# A nanobody against an addiction module antidote protein

The most distinctive residue of this site is the target's N-terminal methionine, which the starting nanobody surrounds with residues from CDR1, CDR2 and the framework. The target is an addiction module antidote protein from Candidatus Erwinia dacicola, and the sequence used may be just one domain of it.

Target sequence: MTNKFNNQQEIVEYLNLQAESGYHRVLIAAIRTVVRDKGVDPVAREACMTIDEVGSTLSGKTEPSFSAILKITKALRLKLHFTIA

Starting nanobody (VHH, 125 residues): QVQLQESGGGLVQAGGSLRLSCAASGRTAFINGVGWFRQAPGKEREFVATILLELDEIYYTDSVKGRFTISRDNAKNTVYLQMNSLKPDDTAVYYCAASPKYSDYPDRPSSYDYWGQGTQVTVSS

In silico complex, binder last:
Amino acid sequence: MTNKFNNQQEIVEYLNLQAESGYHRVLIAAIRTVVRDKGVDPVAREACMTIDEVGSTLSGKTEPSFSAILKITKALRLKLHFTIA
Amino acid sequence: QVQLQESGGGLVQAGGSLRLSCAASGRTAFINGVGWFRQAPGKEREFVATILLELDEIYYTDSVKGRFTISRDNAKNTVYLQMNSLKPDDTAVYYCAASPKYSDYPDRPSSYDYWGQGTQVTVSS
């Protein structure tokens, strides 16, 4: 199955759904899906990261730095906020 | 929303094989997990197999391990259940189910929001 998003609101909805469990591997995988949908090249450029750095950050094979995740989410034009569970 | 359509059911003799398909349409970007459940007459709906698409993790109920294989074709938005070495006890209506989010309990029907109509599988002795 292929994830394709029609607009930024769908991306926000998707990421928030995948974040609900609190399982970091799911959220990292969801961010990777969004980056692939938008294109790795433009996201890496906007994040001031190489394509390889974005790939390794989102690979699921390493524990990425939180700063790298924040650079990527900012490049996706997203910001984090918290709500009470 | 998400619509699911099963296909590939039918009548087969014991020892035979069938391949079920679950085609998804609609907001398919939101599908995180796809499972197969089955229900024989007079019994509870039971878990068969599931695939967590983002994590690429697969789970089977014990009675089908080694005989059934779940797989996917991302280009076609379709999940398959290859059923080999079929037994009369496998006779049931098979349902495809999809979840928009991760669950720690992919073997529970309550973890799935969208359901297909079901396809009949009948295994004759």
């Amino acid at each position: 199955m292929t994830n394709k998003f029609n607009n930024q609101q769908e991306i926000v909805e998707y990421l928030n759904l995948q974040a609900e469990s609190g399982y970091h591997r799911v959220l990292i995988a969801a961010i990777r899906t969004v980056v692939r949908d938008k294109g790795v090249d433009p996201v890496a450029r906007e994040a001031c990261m190489t394509i390889d750095e974005v790939g390794s950050t989102l690979s699921g094979k390493t524990e990425p730095s939180f700063s790298a995740i924040l650079k990527i989410t900012k490049a996706l034009r997203l910001k984090l906020h918290f709500t009470i569970a | 929303q998400v619509q699911l359509q099963e296909s590939g059911g039918g009548l087969v003799q014991a020892g035979g094989s069938l391949r079920l398909s679950c085609a998804a349409s609609g907001r398919t970007a939101f599908i995180n997990g796809v499972g197969w459940f089955r229900q024989a007459p007079g019994k509870e709906r039971e878990f068969v197999a599931t695939i967590l698409l983002e994590l690429d993790e697969i789970y089977y109920t014990d009675s089908v391990k080694g005989r059934f294989t779940i797989s996917r074709d991302n280009a076609k938005n379709t999940v398959y259940l290859q059923m080999n070495s079929l037994k009369p006890d496998d006779t049931a209506v098979y349902y495809c189910a999809a979840s928009p989010k991760y669950s720690d309990y992919p073997d529970r029907p309550s973890s799935y929001d969208y359901w297909g109509q079901g396809t009949q599988v009948t295994v004759s002795s």

All structures and binding outcomes here are computational predictions, computed by a model rather than measured. Numbering runs sequentially along each chain and follows no antibody scheme.

Beyond target Met1, the site is mostly helical. CDR1 lies against target Asn3, Phe5 and the helix from Glu10 to Gln18. CDR2 reaches target Arg25, Val26 and Thr33, and CDR3 meets the stretch from Leu17 to Val26. Each mutant carries one edit to the nanobody and is compared with the reference, the best design up to that point.

## CDR3 and CDR1 around target Gln18 and Val26

The first mutant is Pro100→Leu in CDR3, where the proline makes a backbone hydrogen bond to target Gln18. The modelled interaction gets stronger, and this mutant becomes the reference. Leucine keeps that bond and adds no steady contact, so the contacts do not explain the gain. Removing proline's backbone constraint may let the loop settle more comfortably.

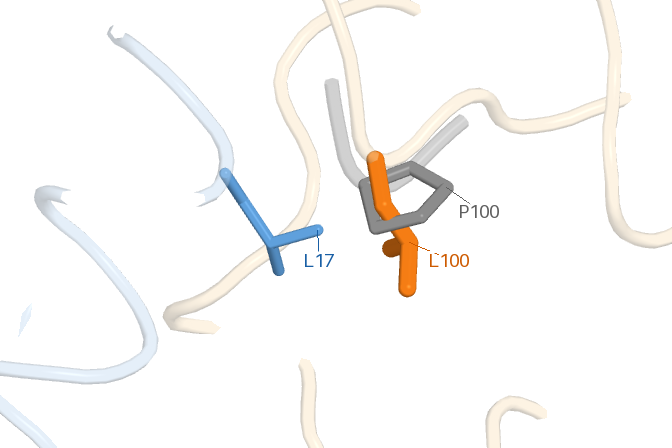
Pro100→Leu near target Leu17, with the old side chain in gray, the new one in orange and the target in blue. Each close-up shows one of several predicted models, with close polar atoms joined by dashes; only those that persist from model to model count as bonds in the text.

Tyr102→Ile replaces a CDR3 ring that rests against target Ser21, Tyr23 and Val26. The edit is predicted to be strongly deleterious and is dropped. The model cannot place this mutant on the target with confidence, so there are no new contacts to interpret. A short, branched side chain may be unable to cover the surface that the ring spans.

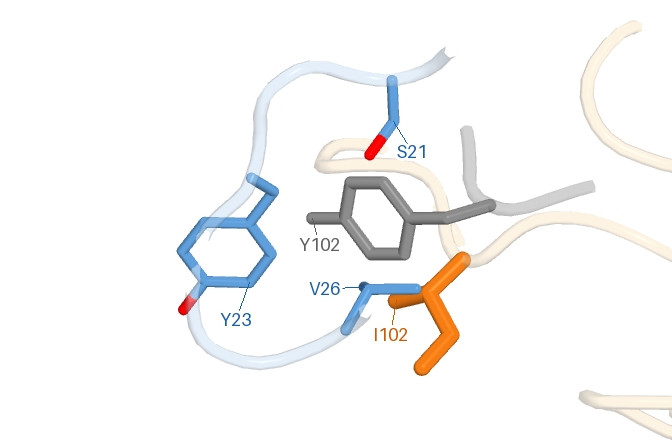
Tyr102→Ile with target Ser21, Tyr23 and Val26.

In CDR1, Asn32→Phe changes a residue that touches target Gln18 and hydrogen-bonds to it. This is predicted to boost binding, and the edit is carried forward. Phenylalanine gives up the hydrogen bond but packs against target Gln18 and Val26. Nearby, binder Ala29 gains contact with target Lys4, while binder Phe30 leaves target Leu17. Covering the nonpolar valine is probably worth more than a polar bond that water can replace.

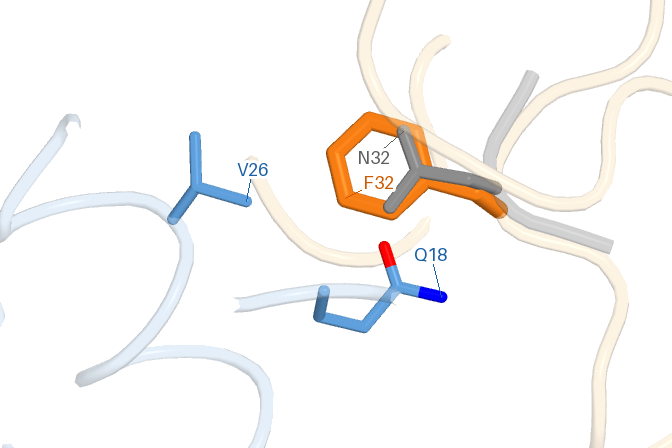
Asn32→Phe with target Gln18 and Val26.

Tyr102→Ile returns on this new reference, where the tyrosine hydrogen-bonds to target Arg25 as well as touching Ser21, Tyr23 and Val26. The modelled interaction gets weaker, and the tyrosine stays. Isoleucine still reaches target Tyr23 and Val26 but loses Ser21 and Arg25, and several CDR1 contacts lapse. Nonpolar bulk alone seems a poor substitute for tyrosine's reach and hydroxyl.

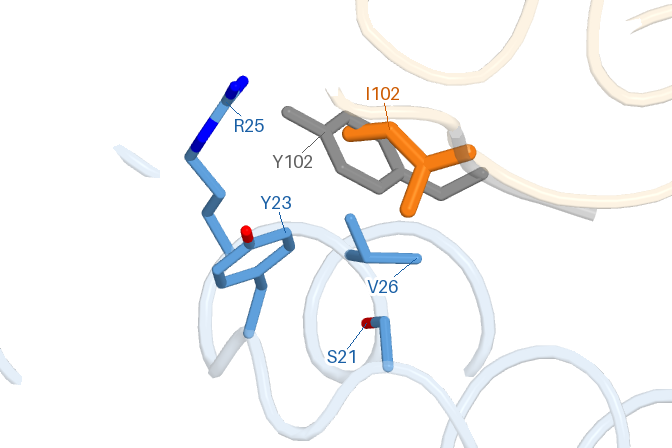
Tyr102→Ile with target Ser21, Tyr23, Arg25 and Val26.

## CDR2 and the loops beside it

Leu52→Tyr alters a CDR2 residue that has no steady contact with the target. The edit is predicted to be beneficial and joins the reference. Tyrosine makes no steady contact either, and binder Glu54 loses its hydrogen bond to target Thr33. The contacts offer no explanation, though the ring might support the shape of the loop from within the nanobody.

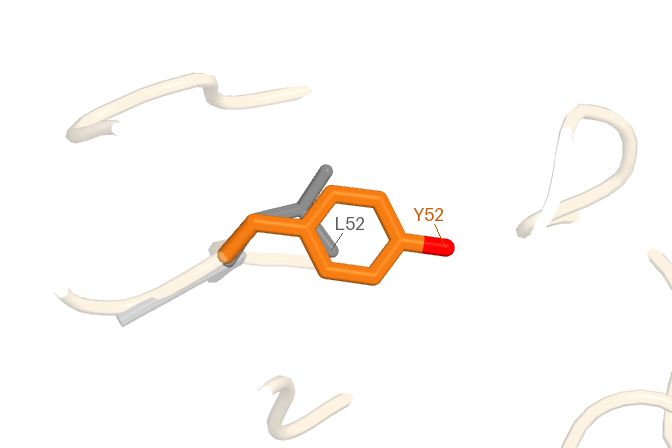
Leu52→Tyr, with no target residue close enough to be drawn.

Phe30→Trp enlarges the CDR1 ring that sits against target Phe5, Glu10, Glu13 and Tyr14. The predicted effect is neutral, so the reference is unchanged. Tryptophan hydrogen-bonds to target Glu10 and reaches Leu17, but leaves Phe5. The salt bridge from binder Arg27 to target Glu13 also goes, as does the backbone bond from binder Ala29 to target Asn3. The gains and losses appear to cancel.

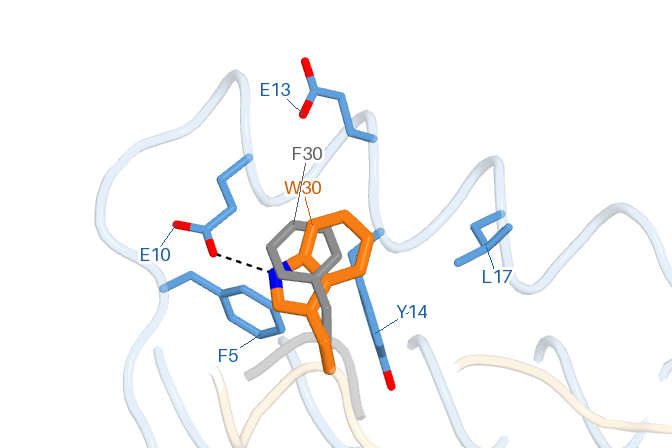
Phe30→Trp with target Phe5, Glu10, Glu13, Tyr14 and Leu17.

Back in CDR2, Leu55→Tyr replaces a side chain nestled against target Arg25 and Val26. It is expected to hurt badly and is not kept. Tyrosine leaves that patch and lies on target Ala29 instead. Leucine probably fits the valine and the aliphatic stem of the arginine in a way that a long, flat ring cannot.

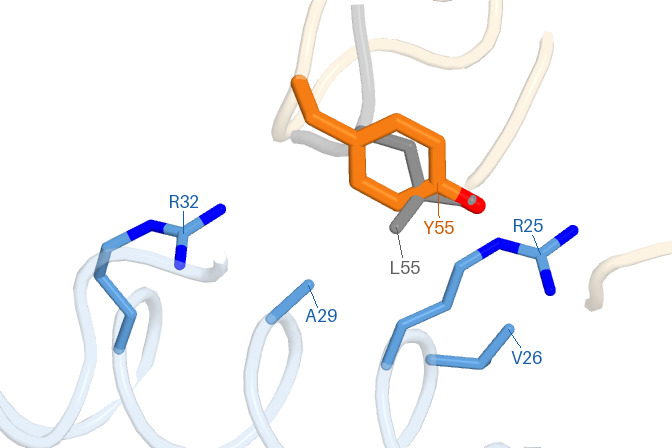
Leu55→Tyr with target Arg25, Val26, Ala29 and Arg32.

Asp104→Asn removes the charge from a CDR3 residue that touches target Tyr23 and hydrogen-bonds to it. This is predicted to diminish binding, and the aspartate remains. Asparagine has no steady target contact, and binder Tyr102 loses its bond to target Arg25. Since the shapes are so alike, the likely difference is that a carboxylate accepts a hydrogen bond more strongly than an amide does.

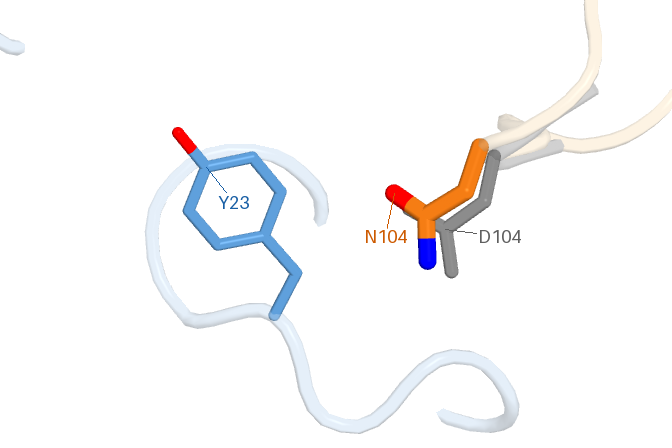
Asp104→Asn with target Tyr23.

Glu54→Gln makes the same kind of swap in CDR2, where the glutamate forms a salt bridge with target Arg36 and a backbone hydrogen bond to target Arg32. The modelled interaction is about as strong as before, and the reference keeps glutamate. Glutamine retains the backbone bond and trades the salt bridge for a hydrogen bond to target Tyr14. The charge seems dispensable when the side chain can find another polar partner.

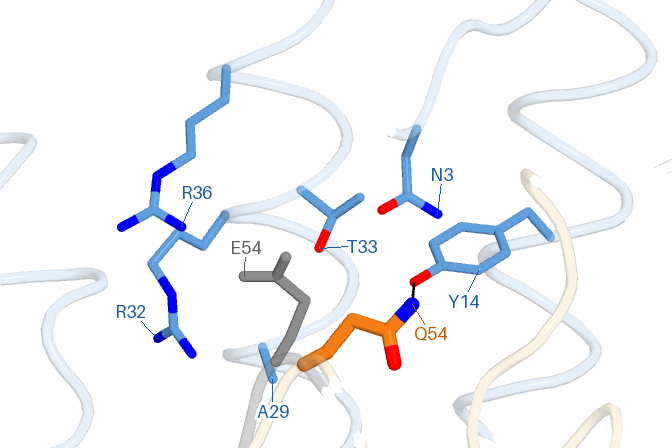
Glu54→Gln with target Tyr14, Arg32, Thr33 and Arg36.

Asp104→Ser puts a small hydroxyl side chain in place of the carboxylate that engages target Tyr23. The edit is predicted to be deleterious and is set aside. Like asparagine, serine makes no steady contact, and the bond from binder Tyr102 to target Arg25 again disappears. The aspartate may both hold target Tyr23 and help position its own loop.

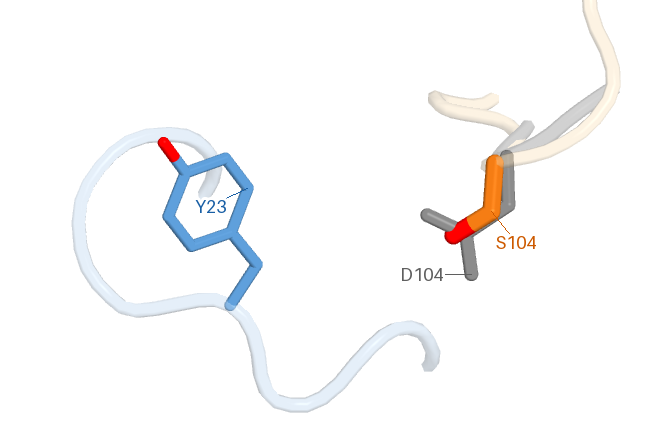
Asp104→Ser with target Tyr23.

With Leu55→Lys, a long, charged side chain replaces the leucine on target Arg25 and Val26. The modelled interaction gets much weaker, so the leucine stays. Lysine loses the packing and brings its positive charge close to target Arg32, while binder Glu54 loses its backbone bond to that arginine. Repulsion probably adds to the cost of uncovering the nonpolar patch.

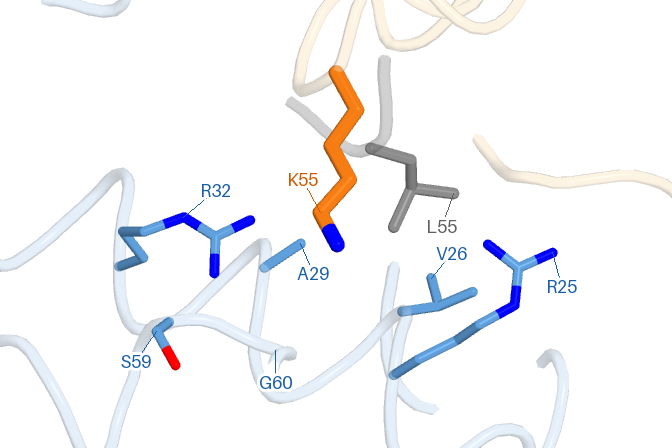
Leu55→Lys with target Arg25, Val26, Ala29 and Arg32.

## CDR1 along the target's N-terminal stretch

Phe30→Tyr adds a hydroxyl to the ring lying against target Phe5, Glu10, Glu13 and Tyr14. The edit is expected to hurt and is discarded. Tyrosine touches only target Glu10, and the bridge from binder Arg27 to target Glu13 is lost. Size alone is an unlikely cause, since tryptophan is tolerated. More plausibly, the hydroxyl at the ring's tip is hard to accommodate and pushes the ring out of place.

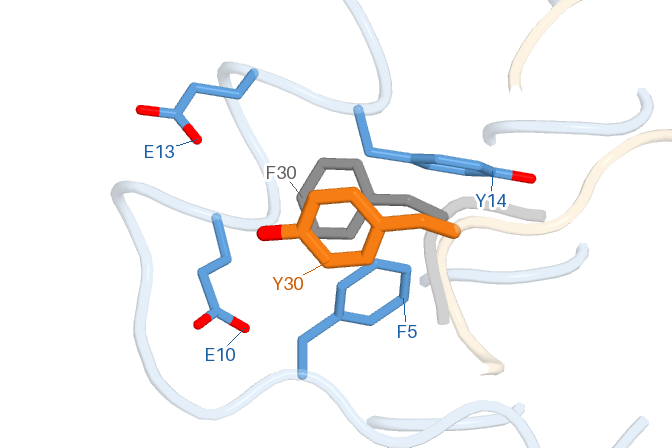
Phe30→Tyr with target Phe5, Glu10, Glu13 and Tyr14.

Arg27→Ala trims away the side chain that forms the salt bridge with target Glu13. Binding is predicted to diminish sharply, and the arginine is retained. Alanine makes no steady target contact, and the rest of the interface is essentially unchanged. A positive charge likely suits the acidic surface of target Glu10 and Glu13. The bridge may not be the whole story, because the Trp30 mutant loses it at no net predicted cost.

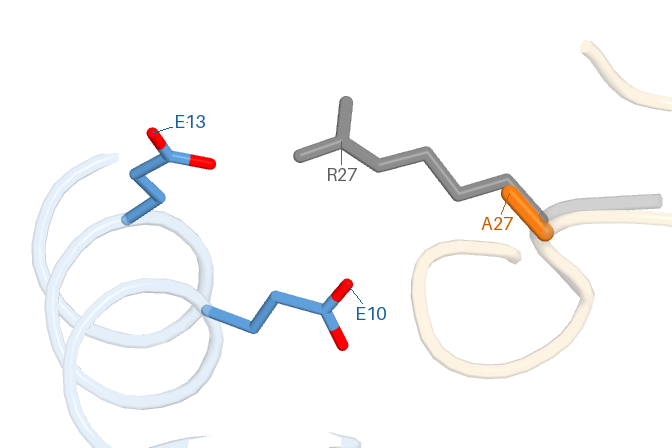
Arg27→Ala with target Glu10 and Glu13.

Next door, Thr28→Phe enlarges a residue that only grazes target Met1, Thr2 and Asn3. The modelled interaction gets weaker, and the edit goes no further. The ring merely brushes target Thr2 and Asn3. Meanwhile, binder Arg27 and Phe30 lose target Glu13, and binder Ala29 loses target Lys4. The added bulk seems to disturb CDR1 without finding a surface of its own.

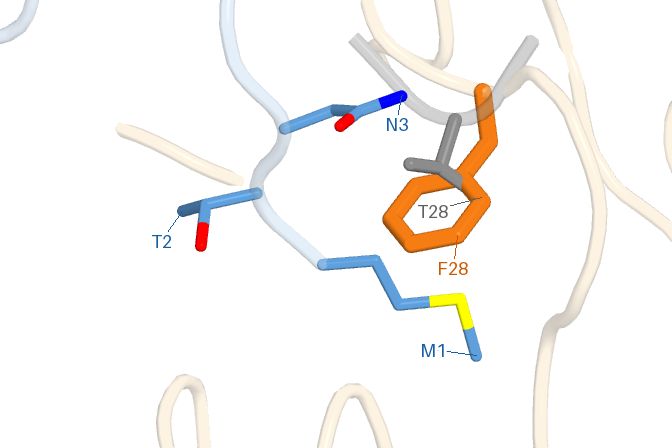
Thr28→Phe with target Met1, Thr2 and Asn3.

## Across the site, from target Arg36 to Met1 and Gln18

Glu54→Asp shortens the acidic residue that pairs with target Arg36 and makes a backbone bond to target Arg32. It is predicted to be deleterious, so glutamate stays. Aspartate preserves those interactions and adds a hydrogen bond to target Thr33, but binder Ala29 loses its bond to target Asn3 and binder Phe30 leaves target Phe5. The shorter side chain may satisfy its partners at CDR1's expense. Given the glutamine result, length appears to matter more than charge.

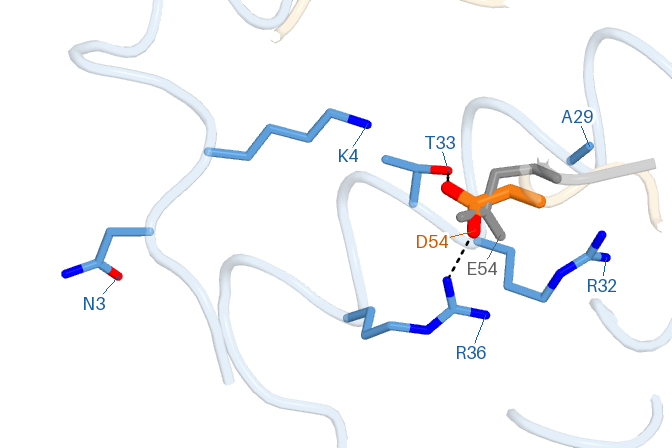
Glu54→Asp with target Arg32, Thr33 and Arg36.

Leu55→Ser places a small polar residue where leucine covers target Arg25 and Val26. The edit is predicted to diminish binding greatly and is dropped. Serine only skims target Ala29 and Arg32, and new contacts from binder Glu54 and Glu57 do not compensate. Aromatic, charged and small replacements all leave the same patch, which suggests that leucine's fit there is what counts.

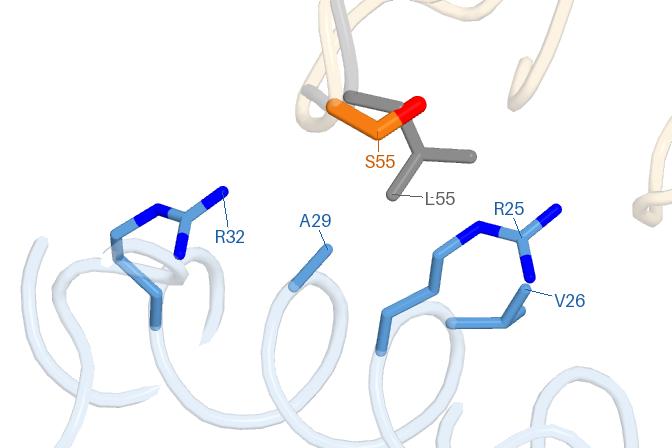
Leu55→Ser with target Arg25, Val26, Ala29 and Arg32.

Phe32→Tyr gives a hydroxyl to the ring packed against target Gln18 and Val26. This is expected to hurt, and the reference keeps phenylalanine. Tyrosine maintains the packing, reaches target Tyr14 and hydrogen-bonds to the backbone of target Val26, while binder Lys101 loses contact with target Leu17. The extra contacts do not account for the outcome. Burying the hydroxyl may cost more than its bond returns.

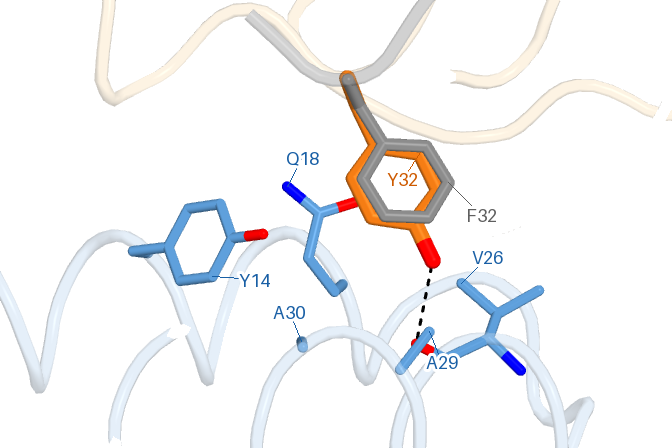
Phe32→Tyr with target Tyr14, Gln18 and Val26.

Ile31→Thr makes a CDR1 side chain that leans on target Met1 smaller and more polar. The modelled interaction becomes far weaker, and the edit is left out. Threonine still touches the methionine, but binder Phe30 loses target Phe5, and binder Tyr102 and Asp104 lose their hydrogen bonds to target Arg25 and Tyr23. Such distant effects suggest that isoleucine helps set the whole pose, besides giving methionine a nonpolar neighbour.

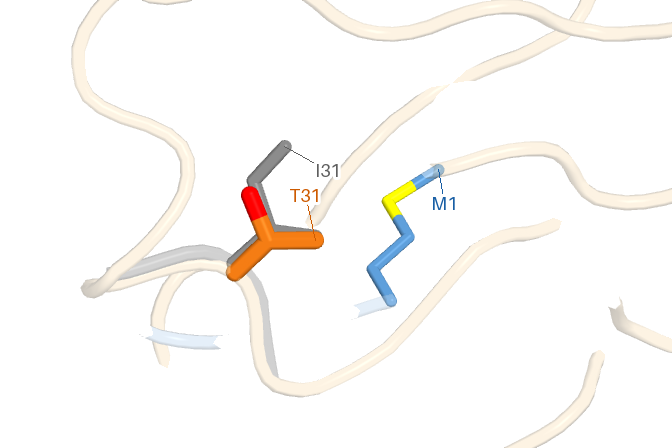
Ile31→Thr with target Met1.

Leu100→Phe changes the CDR3 residue whose steady contact is a backbone hydrogen bond to target Gln18. The edit is predicted to be neutral, and leucine remains. Phenylalanine keeps the bond and packs against target Leu17, which binder Phe30 now touches too. As this extra packing brings no clear gain, the benefit at this position may come mainly from replacing proline.

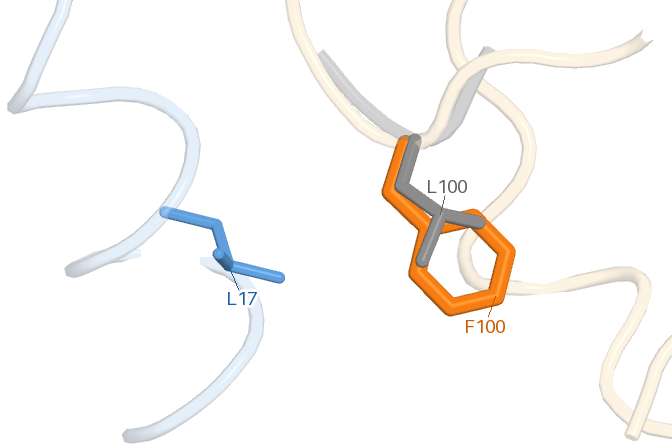
Leu100→Phe with target Leu17.

## The resulting design

The best design overall is Asn32→Phe/Leu52→Tyr/Pro100→Leu. Its predicted binding is much stronger than that of the starting nanobody, although confidence in the modelled interface is only moderate.

Final sequence: QVQLQESGGGLVQAGGSLRLSCAASGRTAFIFGVGWFRQAPGKEREFVATIYLELDEIYYTDSVKGRFTISRDNAKNTVYLQMNSLKPDDTAVYYCAASLKYSDYPDRPSSYDYWGQGTQVTVSS

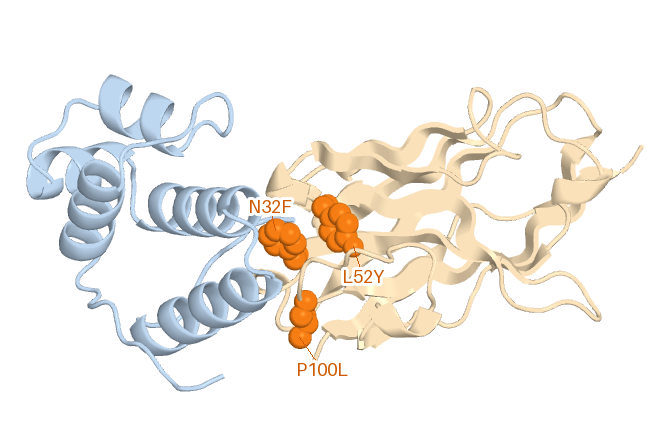
The whole final complex, with the target in pale blue, the binder in pale orange and the side chains that differ from the start as orange spheres.

## What this target wants from a binder

The predictions favor close nonpolar cover over target Val26, supplied by binder Leu55 and Phe32 together with Tyr102, whose hydroxyl can also reach target Arg25. They favor a nonpolar Ile31 against target Met1, and phenylalanine or tryptophan at binder position 30 against target Glu10, Glu13 and Tyr14.

Among polar residues, they favor binder Arg27 opposite target Glu13, binder Asp104 at target Tyr23, and the length of glutamate or glutamine at binder position 54. Tyrosine at binder position 52 and leucine or phenylalanine at 100 are also preferred, for reasons the contacts leave open.

On the binder, the predictions argue against a hydroxyl on the rings at 30 and 32, a bulky ring at 28, and smaller side chains at 27, 31, 54 and 102. They also disfavor an uncharged residue at 104 and every replacement tried for Leu55, including a positive charge near target Arg32. A new hydrogen bond or added packing does not reliably improve predicted binding here, so the edits to prefer are those that fit their own patch and leave the neighbouring loops well seated.